User: The target is the hydrogenase maturation factor HypA from Aquificota: MHEFSVVQALLMQVEDIAKEHNANSVEKIYVVIGEVSGVEPHLLKMAFDTFKENTIASKADLVIEFQKPHIYCMECQKEFSLERYSMRCPSCGSFKVKLTKGDELILKTLELDT

The starting minibinder is: QRARVSADSRFGRLIAPIGGRLAELVYVVDPRGHRFVPQPIDLSRVRSLADLRRAFREHLARSRAAYRRYLAQ

Predicted complex (target, then binder):
Amino acid sequence: MHEFSVVQALLMQVEDIAKEHNANSVEKIYVVIGEVSGVEPHLLKMAFDTFKENTIASKADLVIEFQKPHIYCMECQKEFSLERYSMRCPSCGSFKVKLTKGDELILKTLELDT
Amino acid sequence: QRARVSADSRFGRLIAPIGGRLAELVYVVDPRGHRFVPQPIDLSRVRSLADLRRAFREHLARSRAAYRRYLAQ
Repeated sequence: MHEFSVVQALLMQVEDIAKEHNANSVEKIYVVIGEVSGVEPHLLKMAFDTFKENTIASKADLVIEFQKPHIYCMECQKEFSLERYSMRCPSCGSFKVKLTKGDELILKTLELDT
Repeated sequence: QRARVSADSRFGRLIAPIGGRLAELVYVVDPRGHRFVPQPIDLSRVRSLADLRRAFREHLARSRAAYRRYLAQ
């Protein structure tokens, strides 16, 4: 049930920002969800819609961007976008890779009613 | 009046896999850039959807109180 913890952390950040801007309500919340975070976007949206009640975000739309994984290959010295996560470089097959995108949950942008 | 605010704030990330299983750390970034990790929600007494909503609301309130104490340190 980590979607509930994700919604909790998101709402705490959203409410802090809304308070800082003296907002009356939050209208839209734009988030980036890494494909390898293990968070399923439809489940996250459903959990958010369930738990946003009686918060400043009660009328907010959660807009989710799904971020494909990116790796940096130390052998090729290049970054690659992957269709699905792999621990291997798609060009040379090396295991000397670092995940550079697709593992984070990011609050990008809020649209507020002030 | 509509205001658009760029936050670009991370509220979680995958901890590197160990033993082939992916793990996720969910957190709140404080104004100093430090990470506050809320306690996980306790669902052991939830028997209905109404129970679940109440448990979440109460846990969110407790988590906010804990975060305020953390910030005061």

Where do they meet?

Model: The binder's first strands pair with the target's strand around Leu105 to Leu112, while its helix lies against the target's N-terminal helix and Phe51. All structures and binding effects here are computed estimates, untested by experiment. Substitutions refer to the binder, and each design is made from and compared with the incumbent, the best so far.

User: My colleague expects p.Tyr27Val + p.Val29Leu + p.Leu60Ala + p.Tyr67Arg to bind more poorly than the start. Do you agree?

Model: Yes, binding is predicted to weaken, and no reliable pose emerges. Loop and strand details are therefore uncertain, but Tyr67 originally rests against the target's Met12, which Leu60 also grazes, so lost nonpolar cover may contribute.

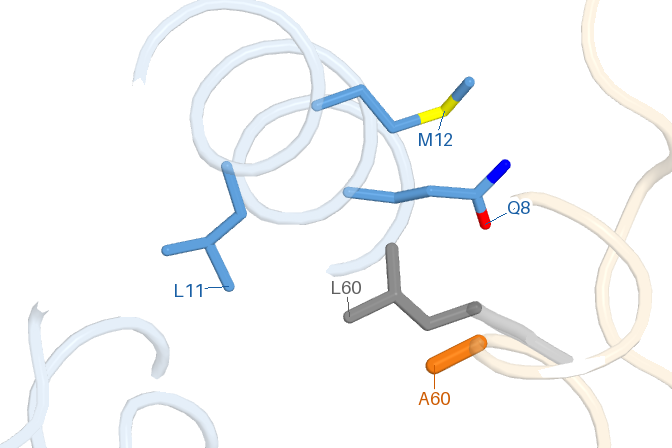
The p.Leu60Ala substitution is overlaid on the earlier pose near Gln8, Leu11 and Met12, with the old side chain gray, the new orange and target residues blue. Dashes in these pictures mark polar contacts in a single prediction; some don't hold up in repeat predictions, and the text doesn't count them.

User: Could p.Gln1Arg + p.His34Val weaken the interaction?

Model: Yes, it likely does, and the model cannot place the binder confidently. Gln1 holds the target's Asp113 and Thr114 through its backbone, and His34 has no stable contact, so the contacts offer no explanation.

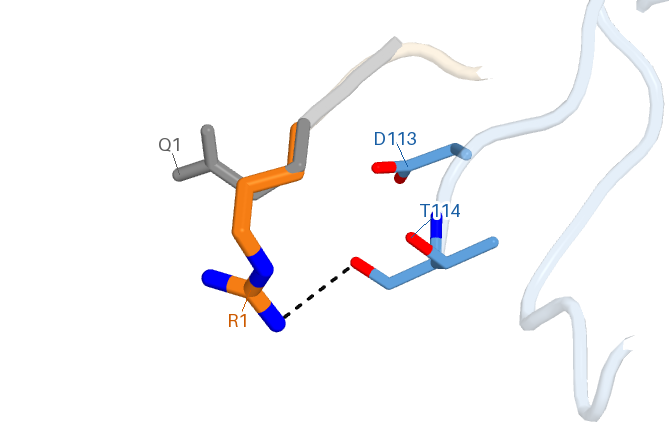
Here p.Gln1Arg appears beside the target's Asp113 and Thr114.

User: Explain what p.Phe56Asp + p.His59Tyr does.

Model: It impairs predicted binding and leaves the pose uncertain. Phe56 sits among the target's Val7, Leu11 and Phe51, a greasy patch where a carboxylate would be costly to bury. His59's hydrogen bond to the target's Gln8 is also at risk.

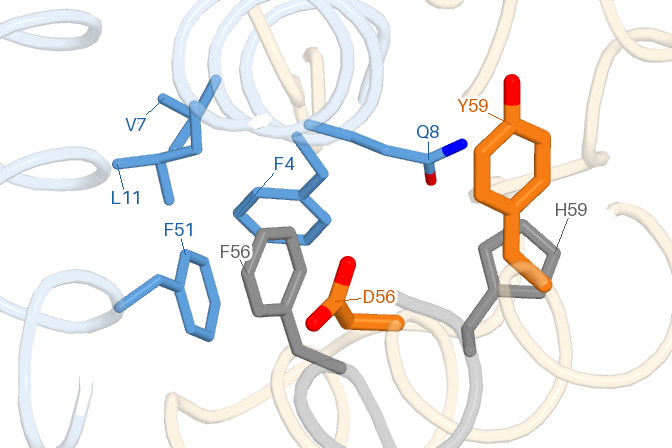
The p.Phe56Asp + p.His59Tyr pair is overlaid on the earlier pose near the target's Val7, Gln8, Leu11 and Phe51.

User: Tell me if p.Val5Ala + p.Ile41Leu + p.Leu60Ala + p.Tyr67His compromises binding.

Model: Yes, severely, the predictions say, with no dependable pose. Val5 nestles against the target's His21 and Leu112. Shrinking it while again altering the residues over the target's Met12 may strip packing from both regions.

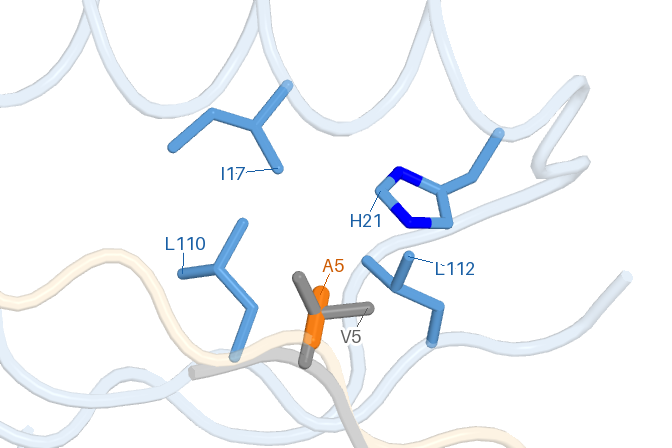
This shows p.Val5Ala among the target's Ile17, His21, Leu110 and Leu112.

User: Does binding survive p.Gln1Arg + p.Asp8Pro intact?

Model: Yes, and its predicted strength rises greatly, making this the incumbent. Arg1 keeps Gln1's backbone bonds. Pro8 gives up Asp8's salt bridge to the target's Lys108 and its backbone pairing, while the binder's Ser9 gains packing against the target's Leu107. Proline might stiffen the loop favorably, but neither substitution is isolated.

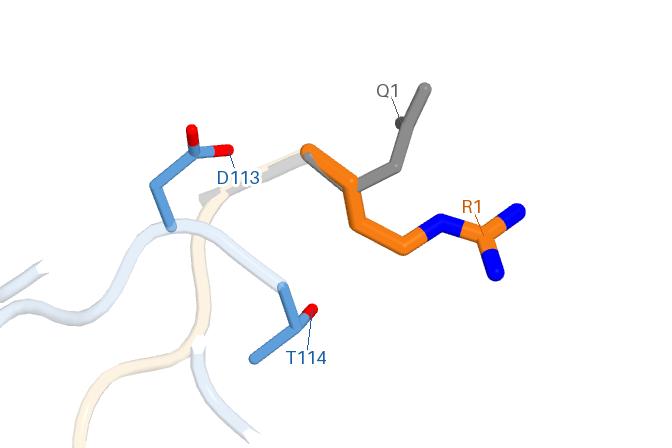
Here p.Gln1Arg is drawn with the target's Asp113 and Thr114.

User: Is my colleague right that p.Pro8Trp + p.Phe11Glu binds more poorly?

Model: Yes, far more poorly in the prediction, which finds no trustworthy pose. Phe11 lies among the target's Leu10, Leu105 and Leu107, where glutamate would put charge into a hydrophobic groove. Losing Pro8 may hurt too.

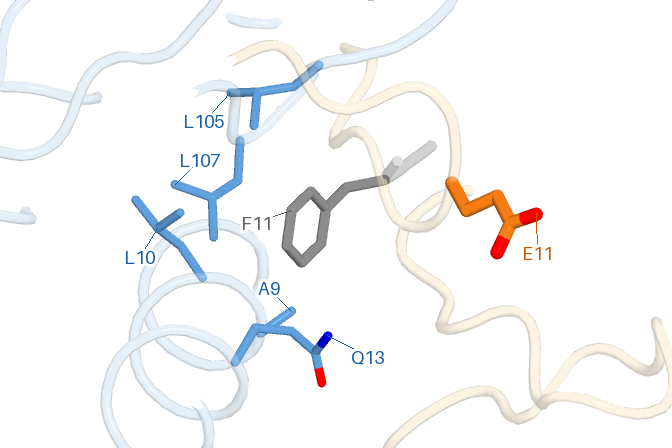
The p.Phe11Glu substitution is overlaid on the earlier pose near the target's Leu10, Leu105 and Leu107.

User: Could p.Arg2Val + p.Leu52Tyr weaken the interaction?

Model: Yes, weaker binding is expected. Val2 touches the target's Glu111 but cannot form Arg2's salt bridge. Tyr52 still meets the target's Phe4 and Phe51, yet the binder's Leu43 loses Phe4, perhaps through crowding.

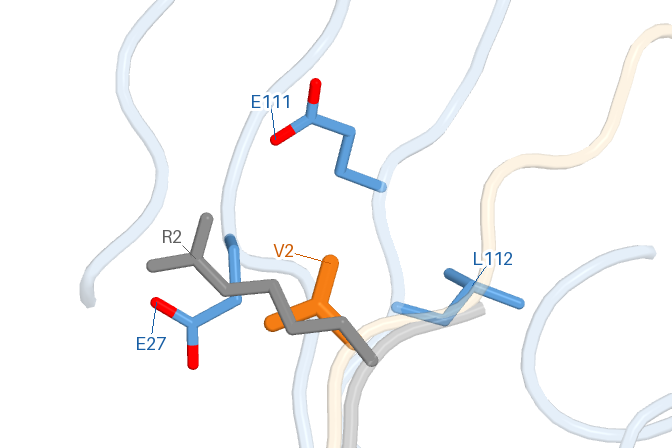
This shows p.Arg2Val near the target's Glu27, Glu111 and Leu112.

User: What does p.Pro38Leu + p.Tyr70His do?

Model: It enhances predicted binding and becomes the incumbent. Pro38 contacts the target's Met12, whereas Leu38 also reaches Gln8 and Ala9. Position 70 has no lasting contact either way, so broader coverage of the target's helix is the likelier explanation.

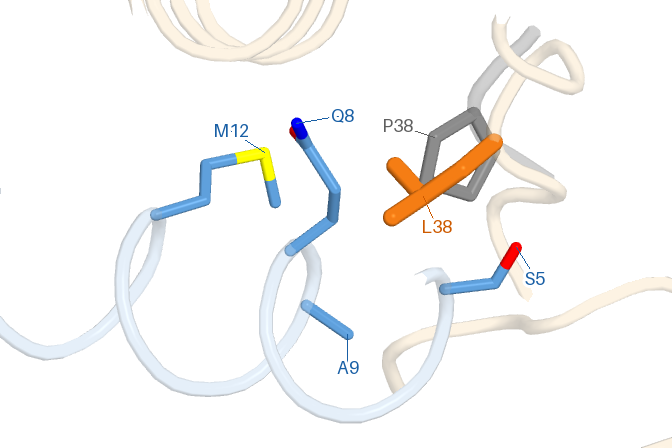
Here p.Pro38Leu faces the target's Gln8, Ala9 and Met12.

User: Tell me if p.Ala3Trp + p.Val5Gln + p.Leu52Gln + p.Arg53Tyr compromises binding.

Model: Yes, according to the model. Trp3 gains the target's Thr114, but Gln5 loses His21, Gln52 only skims Phe51, and Tyr53 forfeits the salt bridge to Glu53. Polar amides probably suit these packing positions poorly.

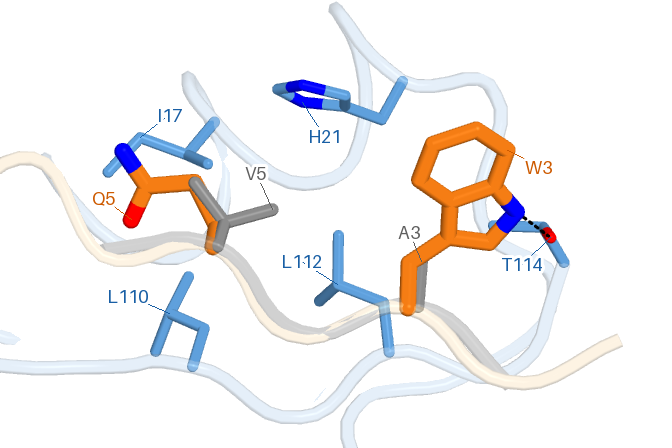
This shows p.Val5Gln + p.Ala3Trp with the target's Ile17, His21, Leu112 and Thr114.

User: Does binding survive p.Arg4Glu + p.Glu24Gln + p.Val26Asp + p.Leu43Ile?

Model: No, it is predicted to weaken sharply. Glu4 turns a salt bridge with the target's Glu111 into a like-charge encounter. Asp26 loses valine's packing against the target's Ser5 and Val6, and Ile43 hardly reaches Phe4. Either new acid could be costly.

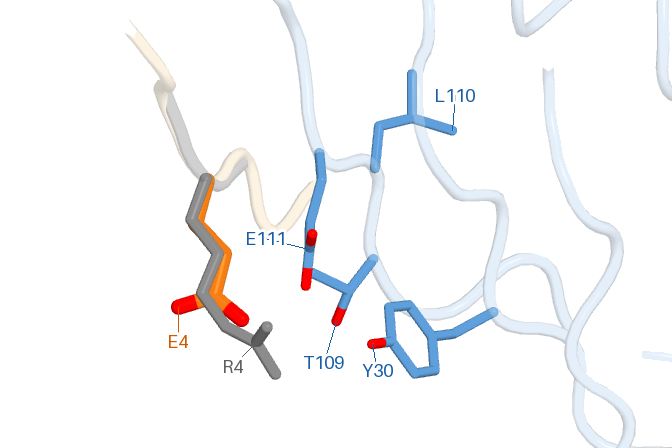
Here p.Arg4Glu sits beside the target's Thr109 and Glu111.

User: My colleague thinks p.Ala7Pro + p.Leu60Phe binds more poorly. Is that so?

Model: The prediction agrees. Pro7 gains the target's Ile17, while Phe60 keeps Leu11 and Met12 but loses Glu15 and a backbone hydrogen bond to Gln8. The binder's Arg64 also loses its salt bridge to the target's Asp16, so the ring may disturb the helix's seating.

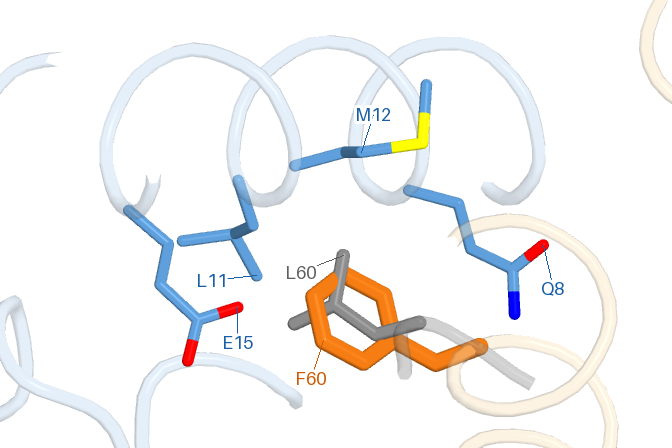
This shows p.Leu60Phe against the target's Gln8, Leu11, Met12 and Glu15.

User: Could p.Glu24Asn + p.Val28Trp + p.Phe56Val + p.Arg64Gln weaken the interaction?

Model: Yes, a large drop is predicted, without a credible pose. Valine probably underfills Phe56's patch, tryptophan may crowd the target's Ala9 and Met12, and Gln64 cannot form a salt bridge with the target's Asp16.

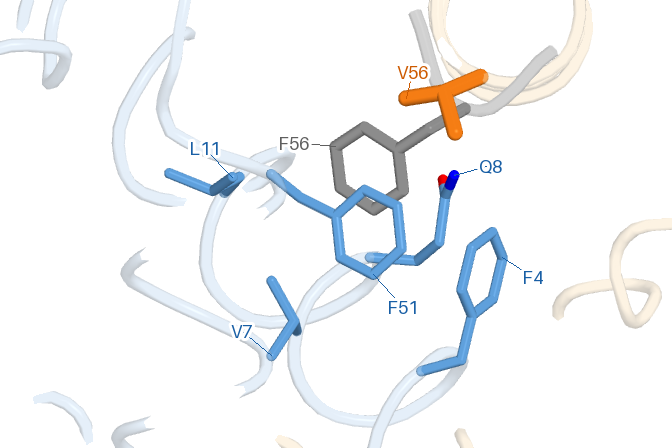
The p.Phe56Val substitution is overlaid on the earlier pose near the target's Phe4, Val7, Leu11 and Phe51.

User: Explain the effect of p.Arg2Ala + p.Arg57Ser.

Model: Predicted binding is essentially unchanged, so the incumbent stays. In the incumbent, Arg2 only brushes the target's Glu111, and Arg57 leans on Asn54. The shorter residues give up those contacts, suggesting that both are dispensable.

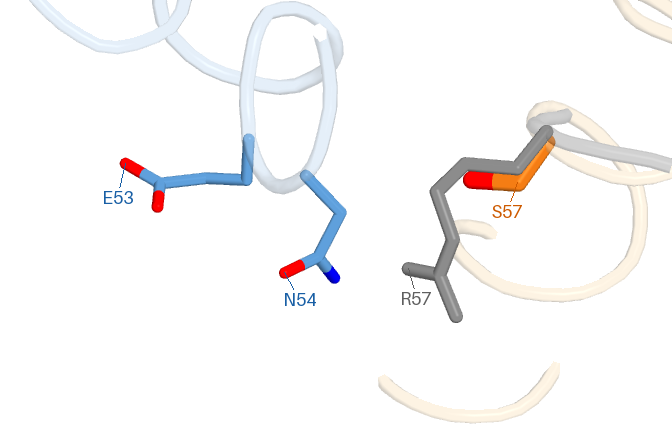
Here p.Arg57Ser appears near the target's Glu53 and Asn54.

User: Tell me if p.Ala7Trp + p.Arg35His compromises binding.

Model: No, modeled binding stays similar, and the incumbent remains. Trp7 adds contact with the target's Ile17 and hydrogen bonds to Gln13 and Lys108, while His35 loses the salt bridge to Glu104. Gains and losses may cancel.

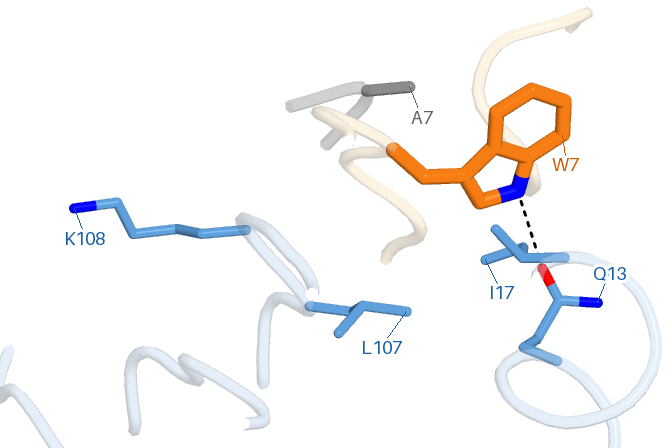
This shows p.Ala7Trp with the target's Gln13, Ile17 and Lys108.

User: Does binding survive p.Arg1Lys + p.Arg13Met + p.Val26Leu + p.Leu38Ile intact?

Model: No, it is expected to weaken. Lys1 and Leu26 preserve their contacts, but Met13 trades the target's Val6 and Gly38 for His2, and Ile38 loses Gln8 and Ala9. The binder's Val28 also loses packing, so thinner coverage of the target's helix may be responsible.

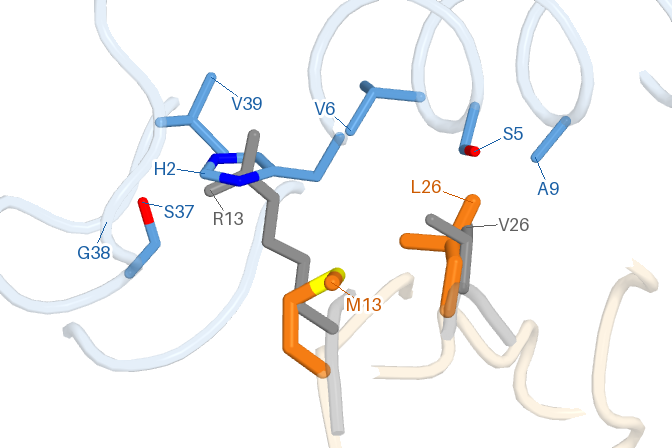
Here p.Arg13Met + p.Val26Leu is drawn near the target's His2, Ser5, Val6 and Gly38.

User: Is it true, as my colleague thinks, that p.Ile41Trp + p.Arg57Ala binds more poorly?

Model: No, predicted binding is comparable, and the incumbent holds. Trp41 meets the target's Phe4 as isoleucine does, and Ala57 drops Asn54 with little apparent cost.

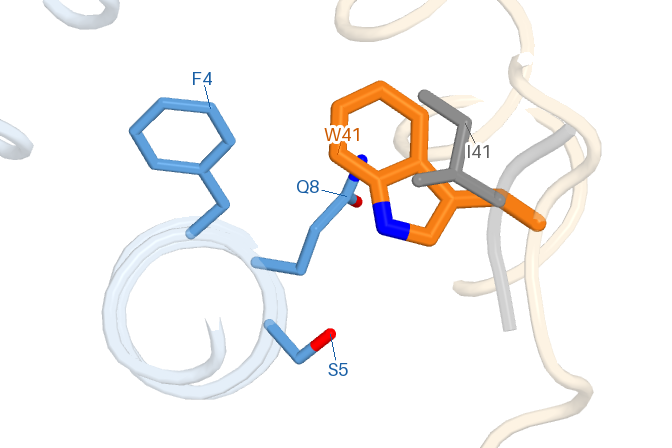
This shows p.Ile41Trp near the target's Phe4, Ser5 and Gln8.

User: Could p.Arg13Ile + p.Arg35Lys + p.Leu52Ile + p.Arg57Lys weaken the interaction?

Model: Unlikely; predicted binding stays similar, leaving the incumbent in place. Ile13 keeps the target's Val6, Ile52 keeps Phe51, and Lys57 hydrogen-bonds to Asn54's backbone. Lys35 loses the salt bridge to the target's Glu104, which again seems expendable.

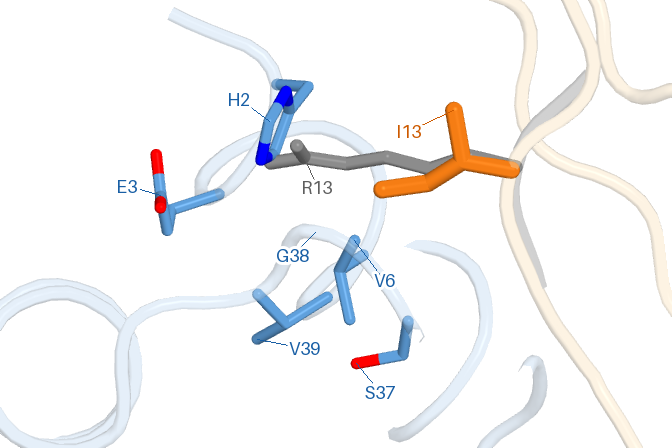
Here p.Arg13Ile lies near the target's His2, Val6 and Gly38.

User: Explain what p.Ala3Lys + p.Arg13Lys + p.Leu52Met + p.His59Met does.

Model: It enhances predicted binding and becomes the incumbent. Lys13 retains arginine's packing and adds a salt bridge to the target's Glu3, a hydrogen bond to Gly38's backbone and contact with Val39. Lys3 gains the target's His21, Met52 keeps Phe51, and Met59 draws away from Gln8. The lysines are plausible contributors, though neither is tested alone.

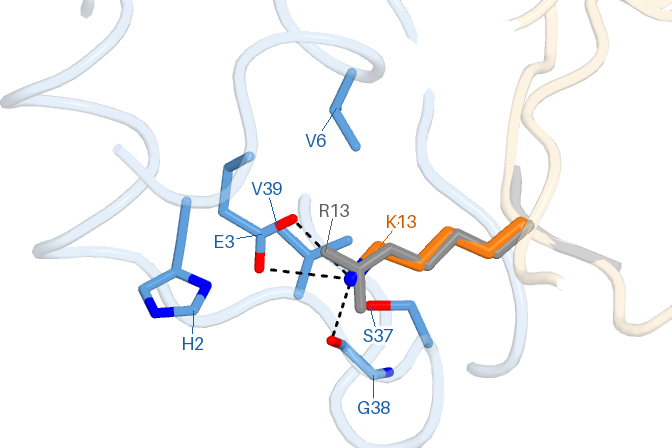
This shows p.Arg13Lys among the target's Glu3, Val6, Gly38 and Val39.

User: Tell me if p.Arg2Pro + p.Arg4Ser compromises binding.

Model: No, modeled binding is about the same, so the incumbent stands. Both positions lose their salt bridges to the target's Glu111. The earlier decline with Val2 thus probably has another cause, and the one with Glu4 more likely reflects repulsion or its companion substitutions.

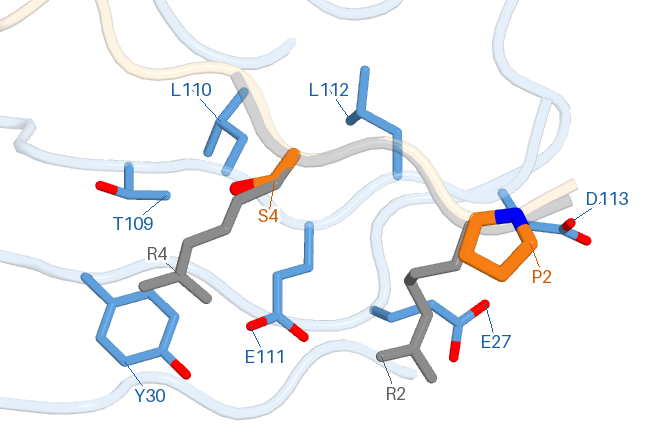
Here p.Arg4Ser + p.Arg2Pro runs alongside the target's Glu27, Thr109 and Glu111.

User: Which design is best overall?

Model: The one carrying p.Gln1Arg + p.Ala3Lys + p.Asp8Pro + p.Arg13Lys + p.Pro38Leu + p.Leu52Met + p.His59Met + p.Tyr70His. It has a confidently modeled interface and is predicted to bind far better than the start.

Its sequence is: RRKRVSAPSRFGKLIAPIGGRLAELVYVVDPRGHRFVLQPIDLSRVRSLADMRRAFREMLARSRAAYRRHLAQ

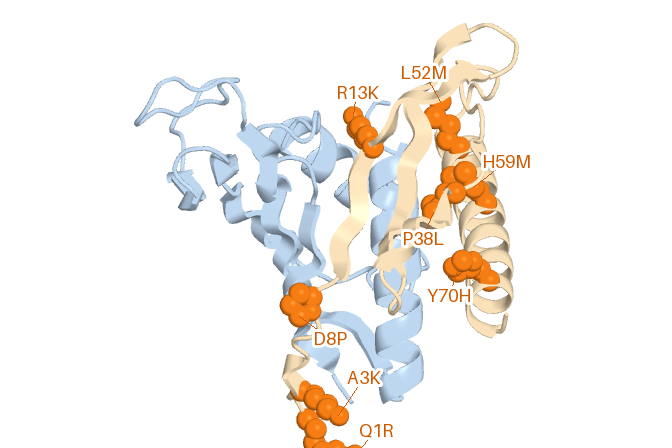
The final complex shows the target in pale blue and the binder in pale orange, with side chains that differ from the start as orange spheres.

User: What does this target want from a binder?

Model: The predictions favor backbone pairing along the target's strand, supported by the binder's Val5 and Phe11, with proline in the intervening loop at position 8. Against the target's N-terminal helix, they favor the large aromatic Phe56, aliphatic residues at 26, 28, 38 and 60, and Tyr67 over the target's Met12. Leucine, isoleucine or methionine suits position 52, beside the target's Phe51. Lys13 and Arg64 complement the target's Glu3, Glu15 and Asp16, while positions 2, 35 and 57 appear tolerant.

The predictions disfavor acids at binder positions 4, 11, 26 and 56, smaller residues at 5 and 56, and bulky rings at 28 and 60. Since every design combines substitutions, these preferences remain inferences.